User: The patch I'm looking at on a bacterial protein is chemically mixed. Leucines and an alanine want greasy partners, while acidic side chains beside them want hydrogen bonds or positive charge. How can one nanobody serve both? The target is the MaoC-like domain-containing protein from a Phycisphaeraceae bacterium, and the sequences are these.
Target: MKKKAAVYRYDEIDIGSVHSFTRTITHDDVLKFAELSGDLNPLHLSEVFGRSSQFGKNVVHGMLTASLFSTLLGMYCPGEKCLYLGQTLQFKMPLFYEETVKVKGTVVNKVDALNILTMKTEIFRDKDLIVSGEAQIQLID
Starting nanobody: QVQLQESGGGLVQAGGSLRLSCAASGSPLSLYFTTWYRQAPGKQREWVATMSTGGTTAYASSVEGRFTLSRDNAKNTVYLQMNSLKPEDTAVYYCNLLRSSAEYWGQGTQVTVSS

Predicted structure:
Amino acid sequence: MKKKAAVYRYDEIDIGSVHSFTRTITHDDVLKFAELSGDLNPLHLSEVFGRSSQFGKNVVHGMLTASLFSTLLGMYCPGEKCLYLGQTLQFKMPLFYEETVKVKGTVVNKVDALNILTMKTEIFRDKDLIVSGEAQIQLID
Amino acid sequence: QVQLQESGGGLVQAGGSLRLSCAASGSPLSLYFTTWYRQAPGKQREWVATMSTGGTTAYASSVEGRFTLSRDNAKNTVYLQMNSLKPEDTAVYYCNLLRSSAEYWGQGTQVTVSS
């Protein structure tokens, strides 16, 4: 787990730059997210329900998986000096307990007049795209 | 070792009420997500209701508004109050405790709702 947020100025961030990290999402993480969010849907929590579902087992909350984009932006790039303005999300595939994902951000656009970045944000399990989306972030100095 | 004992099942007429109990020994119930399941003859076991460690509850649509979960930490017991019972509620009801490292099941209690 990254212990210190990165510190970037707007002009230090280039279009095309890539930032990534890996994270394993555990069963305990899912229980904590269910408690925090109130999303007790049995698809995520009940082995009995998960076994009879179209997935054959419990799935991680899509929003728990997507929450790792907050880590990407707040800790990796742009880091400390940013305001998270918006995030789109598409949930492409289910994720299961104890799976490791790679969270990847690519800077695809900058609006210099506003110090705004657009980042393509993706989460992979191996080569499979699990979550995709786009973030808009404003750097603050 | 955690052990669960369900009780409170029985025969009741449609429209009636029953209160099921799940008493635990060996660990505080407050450490676990508590779930009731039920299984009718010839059917798969189905989820009925869950209470989180913090007391938040969720219910299957088939029982929402009729069934209520509650927990008594001093007695280490969770309750399922079942009101406005229907024949389709007839099943063996199972109590389940869950945390990341452990899952425990009771042996079940029969509920039979006659018309």
């Amino acid at each position: 787990m990254k212990k210190k947020a990165a510190v970037y100025r707007y002009d230090e961030i280039d279009i095309g730059s890539v930032h990534s990290f890996t994270r394993t999402i555990t069963h305990d993480d899912v229980l904590k997210f269910a408690e925090l969010s109130g999303d007790l849907n049995p698809l995520h929590l009940s082995e009995v329900f998960g076994r009879s579902s179209q997935f054959g087992k419990n799935v991680v909350h899509g929003m728990l998986t997507a929450s790792l984009f907050s880590t990407l932006l707040g800790m990796y790039c742009p880091g400390e000096k940013c305001l998270y303005l918006g995030q789109t999300l598409q949930f492409k595939m289910p994720l299961f307990y104890e799976e490791t994902v790679k969270v990847k951000g690519t800077v695809v656009n900058k609006v210099d007049a506003l110090n705004i970045l657009t980042m393509k944000t993706e989460i992979f399990r191996d080569k499979d795209l699990i979550v995709s989306g786009e973030a808009q972030i404003q750097l603050i100095d | 070792q955690v052990q669960l004992q369900e009780s409170g099942g029985g025969l009741v007429q449609a429209g009636g009420s029953l209160r099921l109990s799940c008493a635990a020994s060996g660990s505080p119930l407050s450490l676990y997500f508590t779930t009731w399941y039920r299984q009718a003859p010839g059917k798969q076991r189905e989820w009925v209701a869950t209470m989180s460690t913090g007391g938040t509850t969720a219910y299957a649509s088939s029982v929402e508004g009729r069934f209520t979960l509650s927990r008594d930490n001093a007695k280490n017991t969770v309750y399922l109050q079942m009101n406005s019972l229907k024949p389709e509620d007839t099943a063996v009801y199972y109590c389940n405790l869950l945390r990341s490292s452990a899952e425990y099941w009771g042996q079940g209690t029969q509920v039979t709702v006659s018309s």

Expert: Substitution by substitution, we can see what the predictions say. Every structure and every outcome here comes from a structure prediction model; no assay has measured any of this binding. Numbering runs straight along each chain. At the start, the binder's F33 lies against the target's L31, A34 and L45, S52 and T53 hydrogen-bond to its E35, and Y37 hydrogen-bonds to its S46.

User: Take G54R first. What does G54 do?

Expert: G54 sits in CDR2 and has no side chain to offer; its backbone hydrogen-bonds to the target's E35. The mutant shows a predicted gain, so R54 is carried forward. The backbone bond stays, and R54 adds a salt bridge to E35, where F33 now packs too. Positive charge meeting negative is the likely reason, and this substitution stands alone.

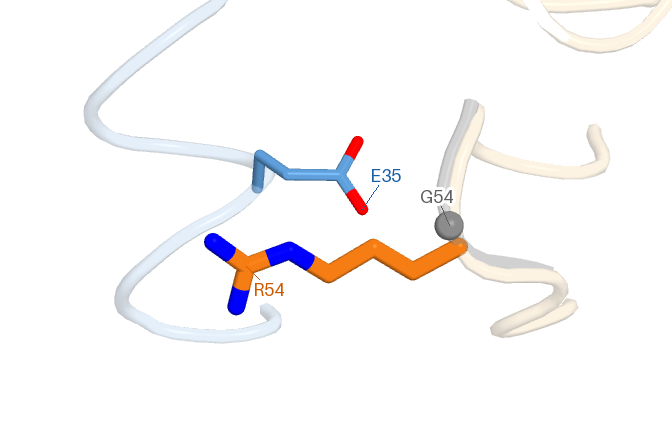
Close-up of G54R beside the target's E35, with the old side chain in gray, the new one in orange and the target in blue. Here and below, any dashes link polar atoms that lie close in one sampled model; a bond that most other predictions lack is treated as absent in the text.

User: Next, S52V/T57F/L98F. What is being replaced?

Expert: In CDR2, S52 hydrogen-bonds to the target's E35 and packs against L40, which T57 only grazes. In CDR3, L98 rests on H27. This mutant comes out far behind in the prediction, and the model settles on no reliable pose. Valine cannot make serine's hydrogen bond to E35, which may contribute, but the three changes can't be separated. The best design so far is unchanged.

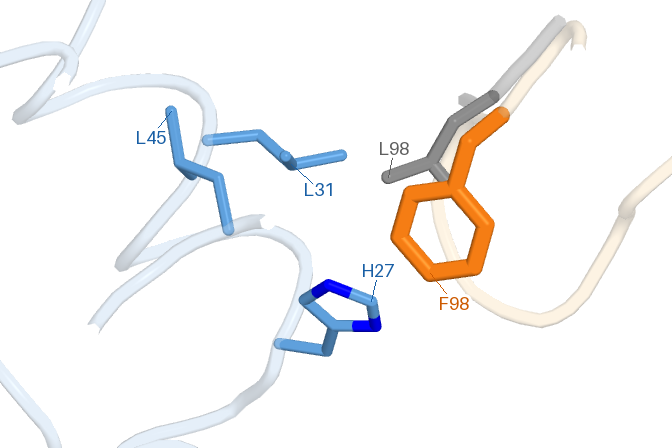
Close-up of L98F near the target's H27, L31 and L45.

User: And T34V/T53S/A58Y?

Expert: T34, in CDR1, has no steady contact with the target. T53 hydrogen-bonds to E35 through both backbone and side chain, and A58 packs on the target's L40; both are in CDR2. Predicted binding is far weaker, again without a dependable pose. Serine keeps threonine's hydroxyl, so the much bulkier Y58 is perhaps the likelier problem, though nothing here isolates it. The mutant is dropped.

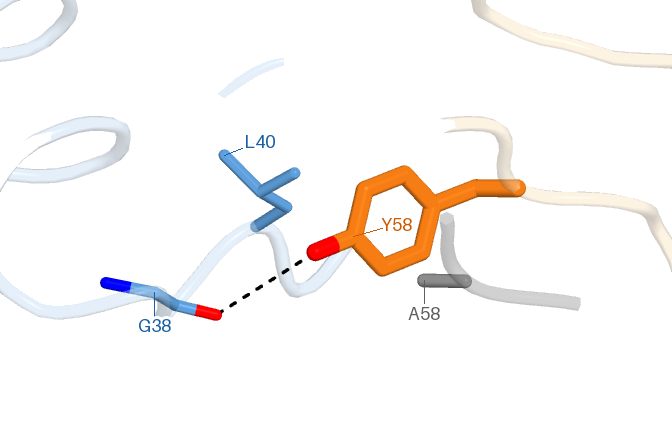
Close-up of A58Y near the target's G38 and L40.

User: What about F33S/T50D/S52D?

Expert: F33, from CDR1, covers the target's L31, A34, E35 and L45. In CDR2, T50 just reaches L40, while S52 packs there and hydrogen-bonds to E35. The result is a large predicted loss, with no trustworthy pose to read contacts from. The mutant gives up a greasy ring and brings two acids towards an acidic neighbor, a plausible double cost. The best design so far still carries only G54R.

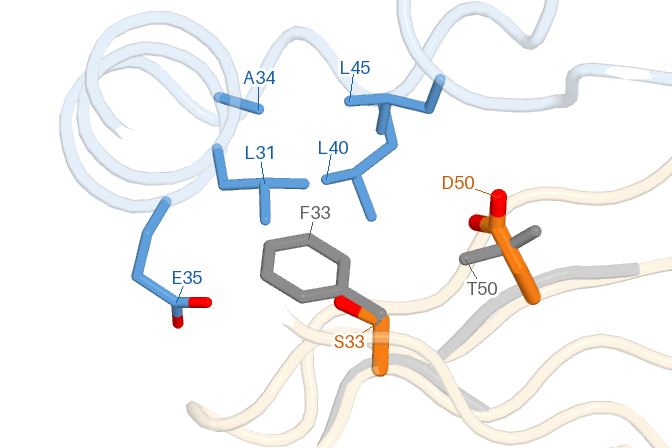
Close-up of F33S and T50D, laid onto the earlier design's pose, near the target's L31, A34, E35, L40 and L45.

User: Now A58F, by itself?

Expert: A58 is a small contact on the target's L40. Alone in this background, the substitution makes predicted binding much weaker. F58 packs on L45 and S46 instead, and the binder shifts: F33 loses L45, and Y37 loses both its hydrogen bond to S46 and its packing on V48. The larger ring probably displaces neighbors that were already well placed. A58 stays.

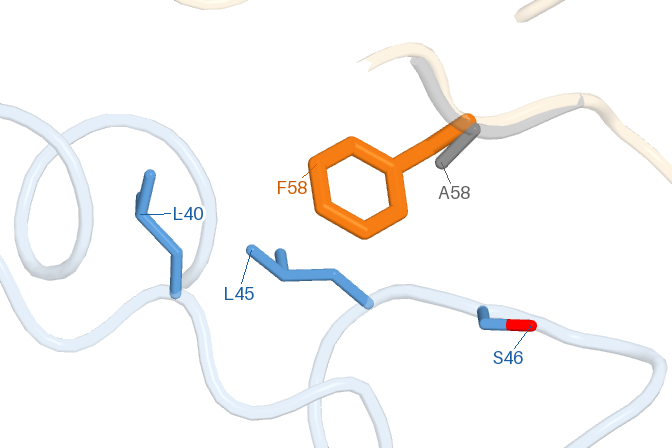
Close-up of A58F near the target's L40, L45 and S46, with the old binder laid onto the new pose.

User: F33D/A58G/R99K touches three places. What were they doing?

Expert: F33 packs on the target's L31, A34, E35 and L45, and A58 on L40. R99, in CDR3, only skims L31. The mutant falls far behind in the prediction, and its pose can't be relied on. An acid in place of F33 would put negative charge among leucines and beside E35, a likely penalty, although the other two changes may add to it. None is kept.

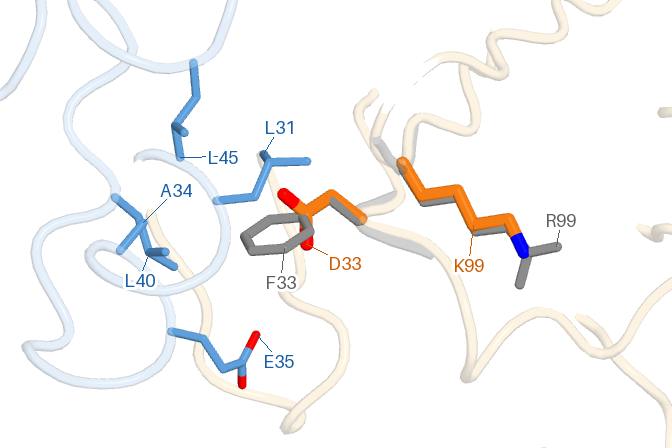
Close-up of F33D and R99K, laid onto the earlier design's pose, near the target's L31, A34, E35, L40 and L45.

User: Then T56K/R99S/S100D?

Expert: T56, in CDR2, packs on the target's L40. R99 brushes L31, and S100, also in CDR3, hydrogen-bonds to H27 through its backbone. Here there is a predicted gain, and all three substitutions join G54R in the best design so far. K56 now packs on G38, S99 lightly touches H27 and L31, and D100 packs on D28 despite the like charges. The contacts don't explain the gain or show which change earns it.

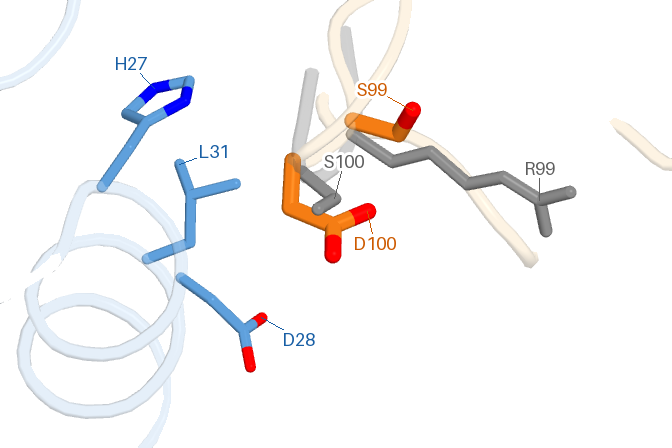
Close-up of S100D and R99S near the target's H27, D28 and L31.

User: S101R puts a long, positive side chain into CDR3. Does it reach anything?

Expert: S101 has no steady contact with the target, and neither does R101. Predicted binding is essentially unchanged, as one might expect if the side chain stays clear of the interface. S101 is retained.

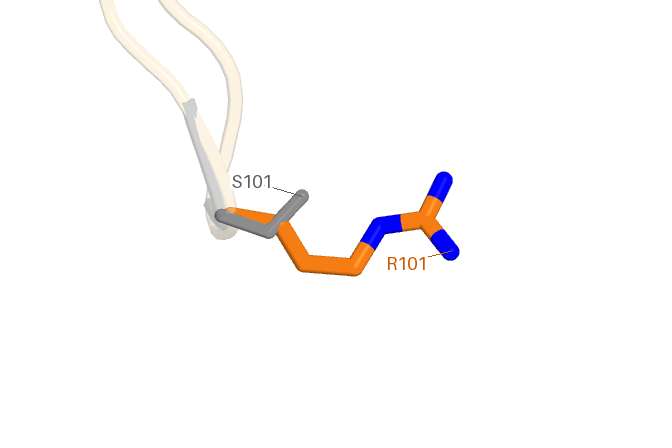
Close-up of S101R, with no target residue near enough to be drawn.

User: A58Y/D100S returns position 100 to serine. How does that compare?

Expert: A58 packs on the target's L40, and D100 on D28. The mutant comes out behind in the prediction. Yet Y58's side chain hydrogen-bonds to E35's backbone and packs on E35, G38 and L40, while S100 regains its backbone hydrogen bond to H27. The pose shifts: Y37 gains P42 and F49 but loses its bond to S46, and F33 loses A34 and L45. These mixed contacts don't clearly account for the loss. A58 and D100 remain.

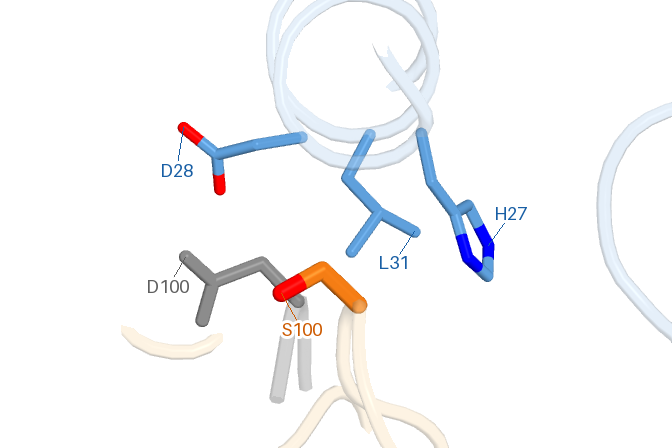
Close-up of D100S near the target's H27, D28 and L31.

User: And K56Q/D100Y?

Expert: K56 packs on the target's G38, D100 on D28. This pair gives a predicted loss. Q56's side chain hydrogen-bonds to E35's backbone, and Y100 still packs on D28, but S52 loses its hydrogen bond to E35 and R54 its salt bridge. Losing that charge pairing may outweigh the new bond. Neither substitution is adopted, and their effects can't be told apart.

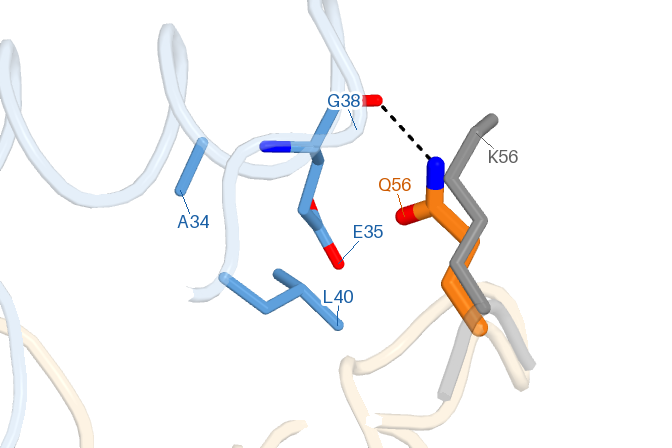
Close-up of K56Q near the target's A34, E35, G38 and L40.

User: L31R/A58F brings phenylalanine back to position 58. What changes this time?

Expert: The binder's own L31, in CDR1, has no steady target contact, and A58 packs on the target's L40. Predicted binding is stronger, so both substitutions are carried forward. R31 still touches nothing steadily. F58 now packs on E35, G38 and L40 rather than on L45 and S46, in a shifted pose where Y37 reaches P42 and F49. Its ring probably suits L40, but R31 came with it, and K56, S99 and D100 were already in place, so the credit is shared.

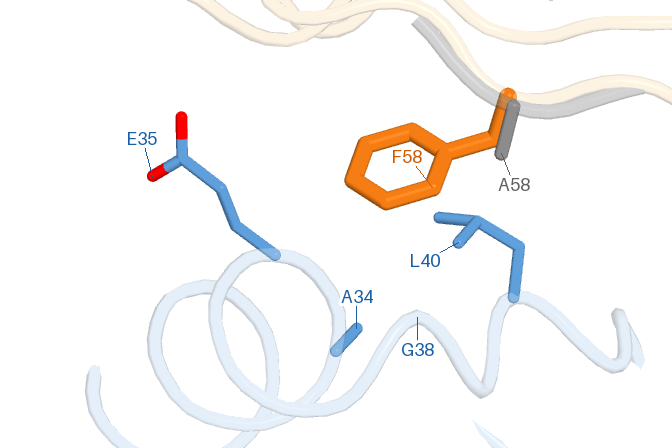
Close-up of A58F near the target's A34, E35, G38 and L40, with the old binder laid onto the new pose.

User: Next is S52F/F58L/L98T.

Expert: S52 hydrogen-bonds to E35, F58 packs on E35, G38 and L40, and L98 now lies against the target's L31 and L45. The mutant suffers a large predicted loss and has no convincing pose. F52 cannot replace serine's hydrogen bond, and T98 is less greasy against leucines; either could hurt. The previous residues stay.

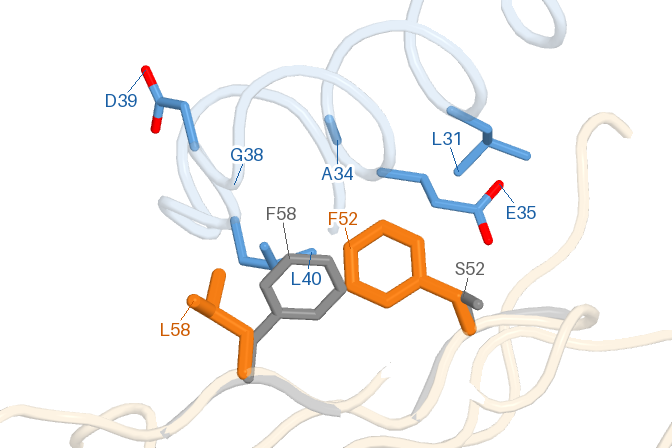
Close-up of S52F and F58L, laid onto the earlier design's pose, near the target's L31, A34, E35, G38, D39 and L40.

User: S52K/D100L/E103Y changes charge in three places. What is at stake?

Expert: S52 bonds to E35. D100 hydrogen-bonds to H27 through its backbone and packs on H27 and D28. E103, in CDR3, hydrogen-bonds to the target's S46 and to E47's backbone, though its charge sits close to E47's. Predicted binding is far weaker, and no pose is clear. Removing E103's carboxylate may cost those bonds, but the mutant doesn't isolate it. Nothing is adopted.

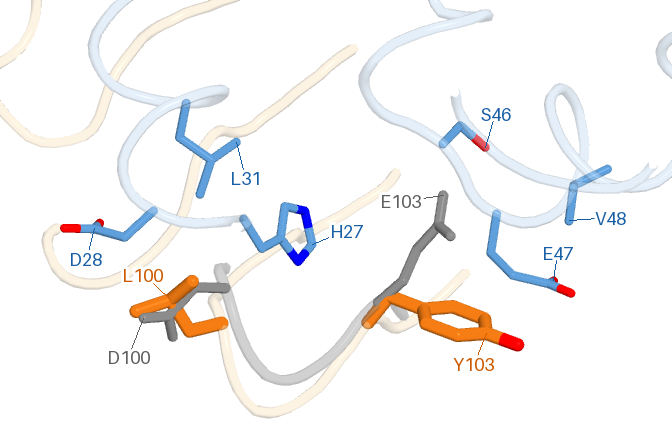
Close-up of D100L and E103Y, laid onto the earlier design's pose, near the target's H27, D28, L31, S46, E47 and V48.

User: How about L29I, one greasy residue for another?

Expert: L29 lies in CDR1 without a steady target contact, and I29 is the same. The prediction puts the mutant level with the best design so far. That fits a like-for-like swap away from the interface. L29 is kept.

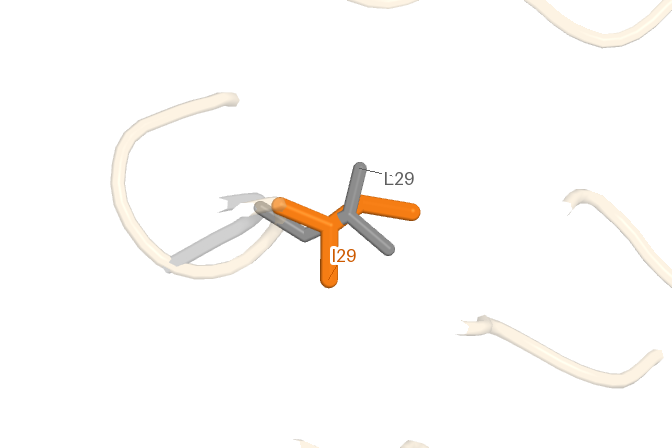
Close-up of L29I, with no target residue near enough to be drawn.

User: S99R restores the starting residue at position 99. What happens in the present background?

Expert: S99 makes only light contact with the target's H27 and L31. This single substitution brings a large predicted loss, and the model no longer finds a firm pose. Arginine was tolerated in the original setting, so perhaps its bulk no longer fits the shifted one. S99 stays.

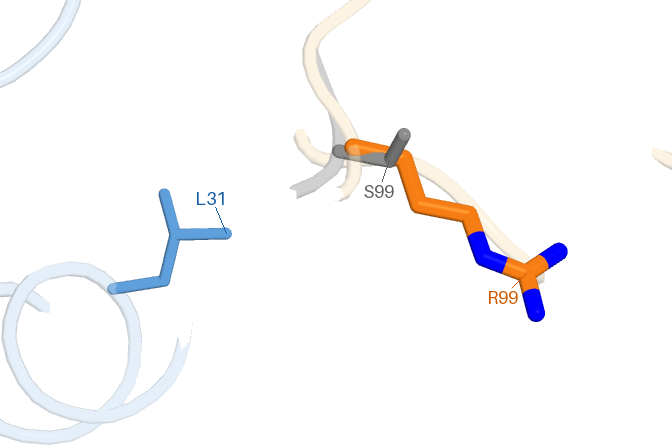
Close-up of S99R, laid onto the earlier design's pose, near the target's L31.

User: F33S/R54K/D100E includes two swaps that keep their charge. What do the three residues hold?

Expert: F33 now packs on the target's L31, E35 and L40. R54 forms the salt bridge to E35, and D100 sits against H27 and D28. The mutant lands far behind in the prediction, with its pose unresolved. Since K54 and E100 preserve charge, losing F33's ring is a reasonable suspect, not a proven one. All three revert.

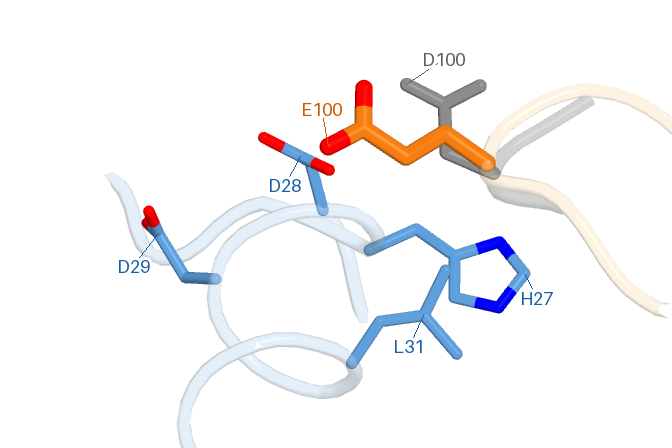
Close-up of D100E, laid onto the earlier design's pose, near the target's H27, D28, D29 and L31.

User: And T50N/S99Y?

Expert: T50 packs on the target's L40, while S99 lightly touches H27 and L31. Predicted binding is much weaker, once more without a usable pose. Y99 is far larger than serine, so crowding is possible, but N50 may matter too. Neither is kept.

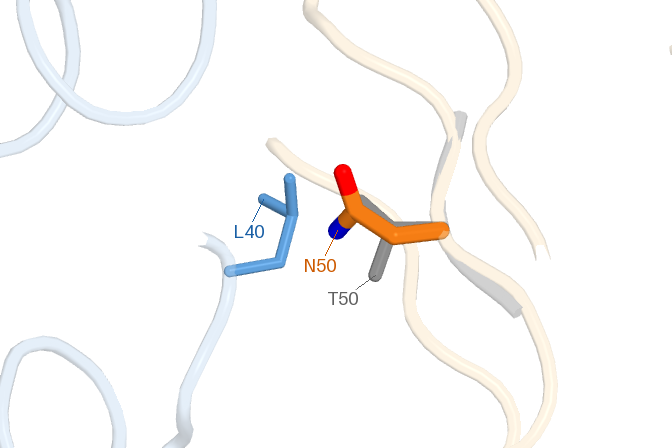
Close-up of T50N, laid onto the earlier design's pose, near the target's L40.

User: So which design finishes best, and what does it teach about this target?

Expert: The best is the L31R/A58F mutant, which also carries G54R, T56K, R99S and S100D. Against the starting nanobody it shows a large predicted gain.
Final nanobody: QVQLQESGGGLVQAGGSLRLSCAASGSPLSRYFTTWYRQAPGKQREWVATMSTRGKTFYASSVEGRFTLSRDNAKNTVYLQMNSLKPEDTAVYYCNLLSDSAEYWGQGTQVTVSS

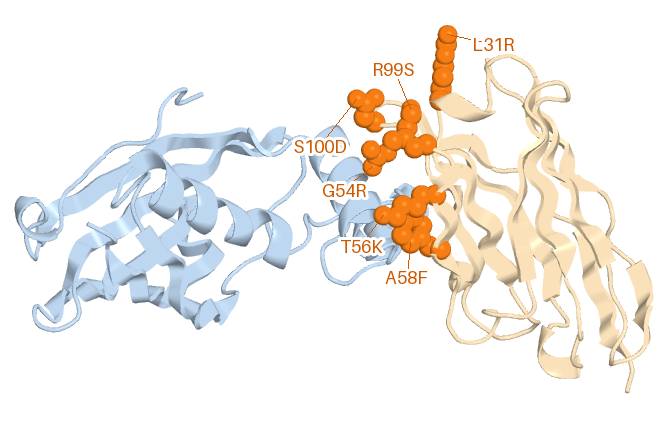
The whole final complex, with the target in pale blue, the binder in pale orange and the side chains that differ from the start as orange spheres.

The predictions favor a greasy core ringed by polar contacts. Keep an aromatic at 33 and a leucine at 98 against the target's leucines; every mutant that replaced either lost, though always alongside other changes. Put arginine at 54 to pair with E35, the clearest single lesson. Keep small, hydrogen-bonding serine at 52, since valine, aspartate, phenylalanine and lysine all appeared in losing combinations.

Position 58 depends on its surroundings: phenylalanine failed alone early on, then featured in a gain once its neighbors had changed. At 99, stay small in the final background, where arginine alone was costly. Aspartate at 100 is favored over the alternatives tried, but the contacts don't say why, and its closeness to D28 makes it a poor general rule. Keep E103 for its bonds to S46 and E47's backbone, more tentatively. Avoid acids at 33 or 52, near E35, and expect little from positions such as 29 and 101 that never reach the target.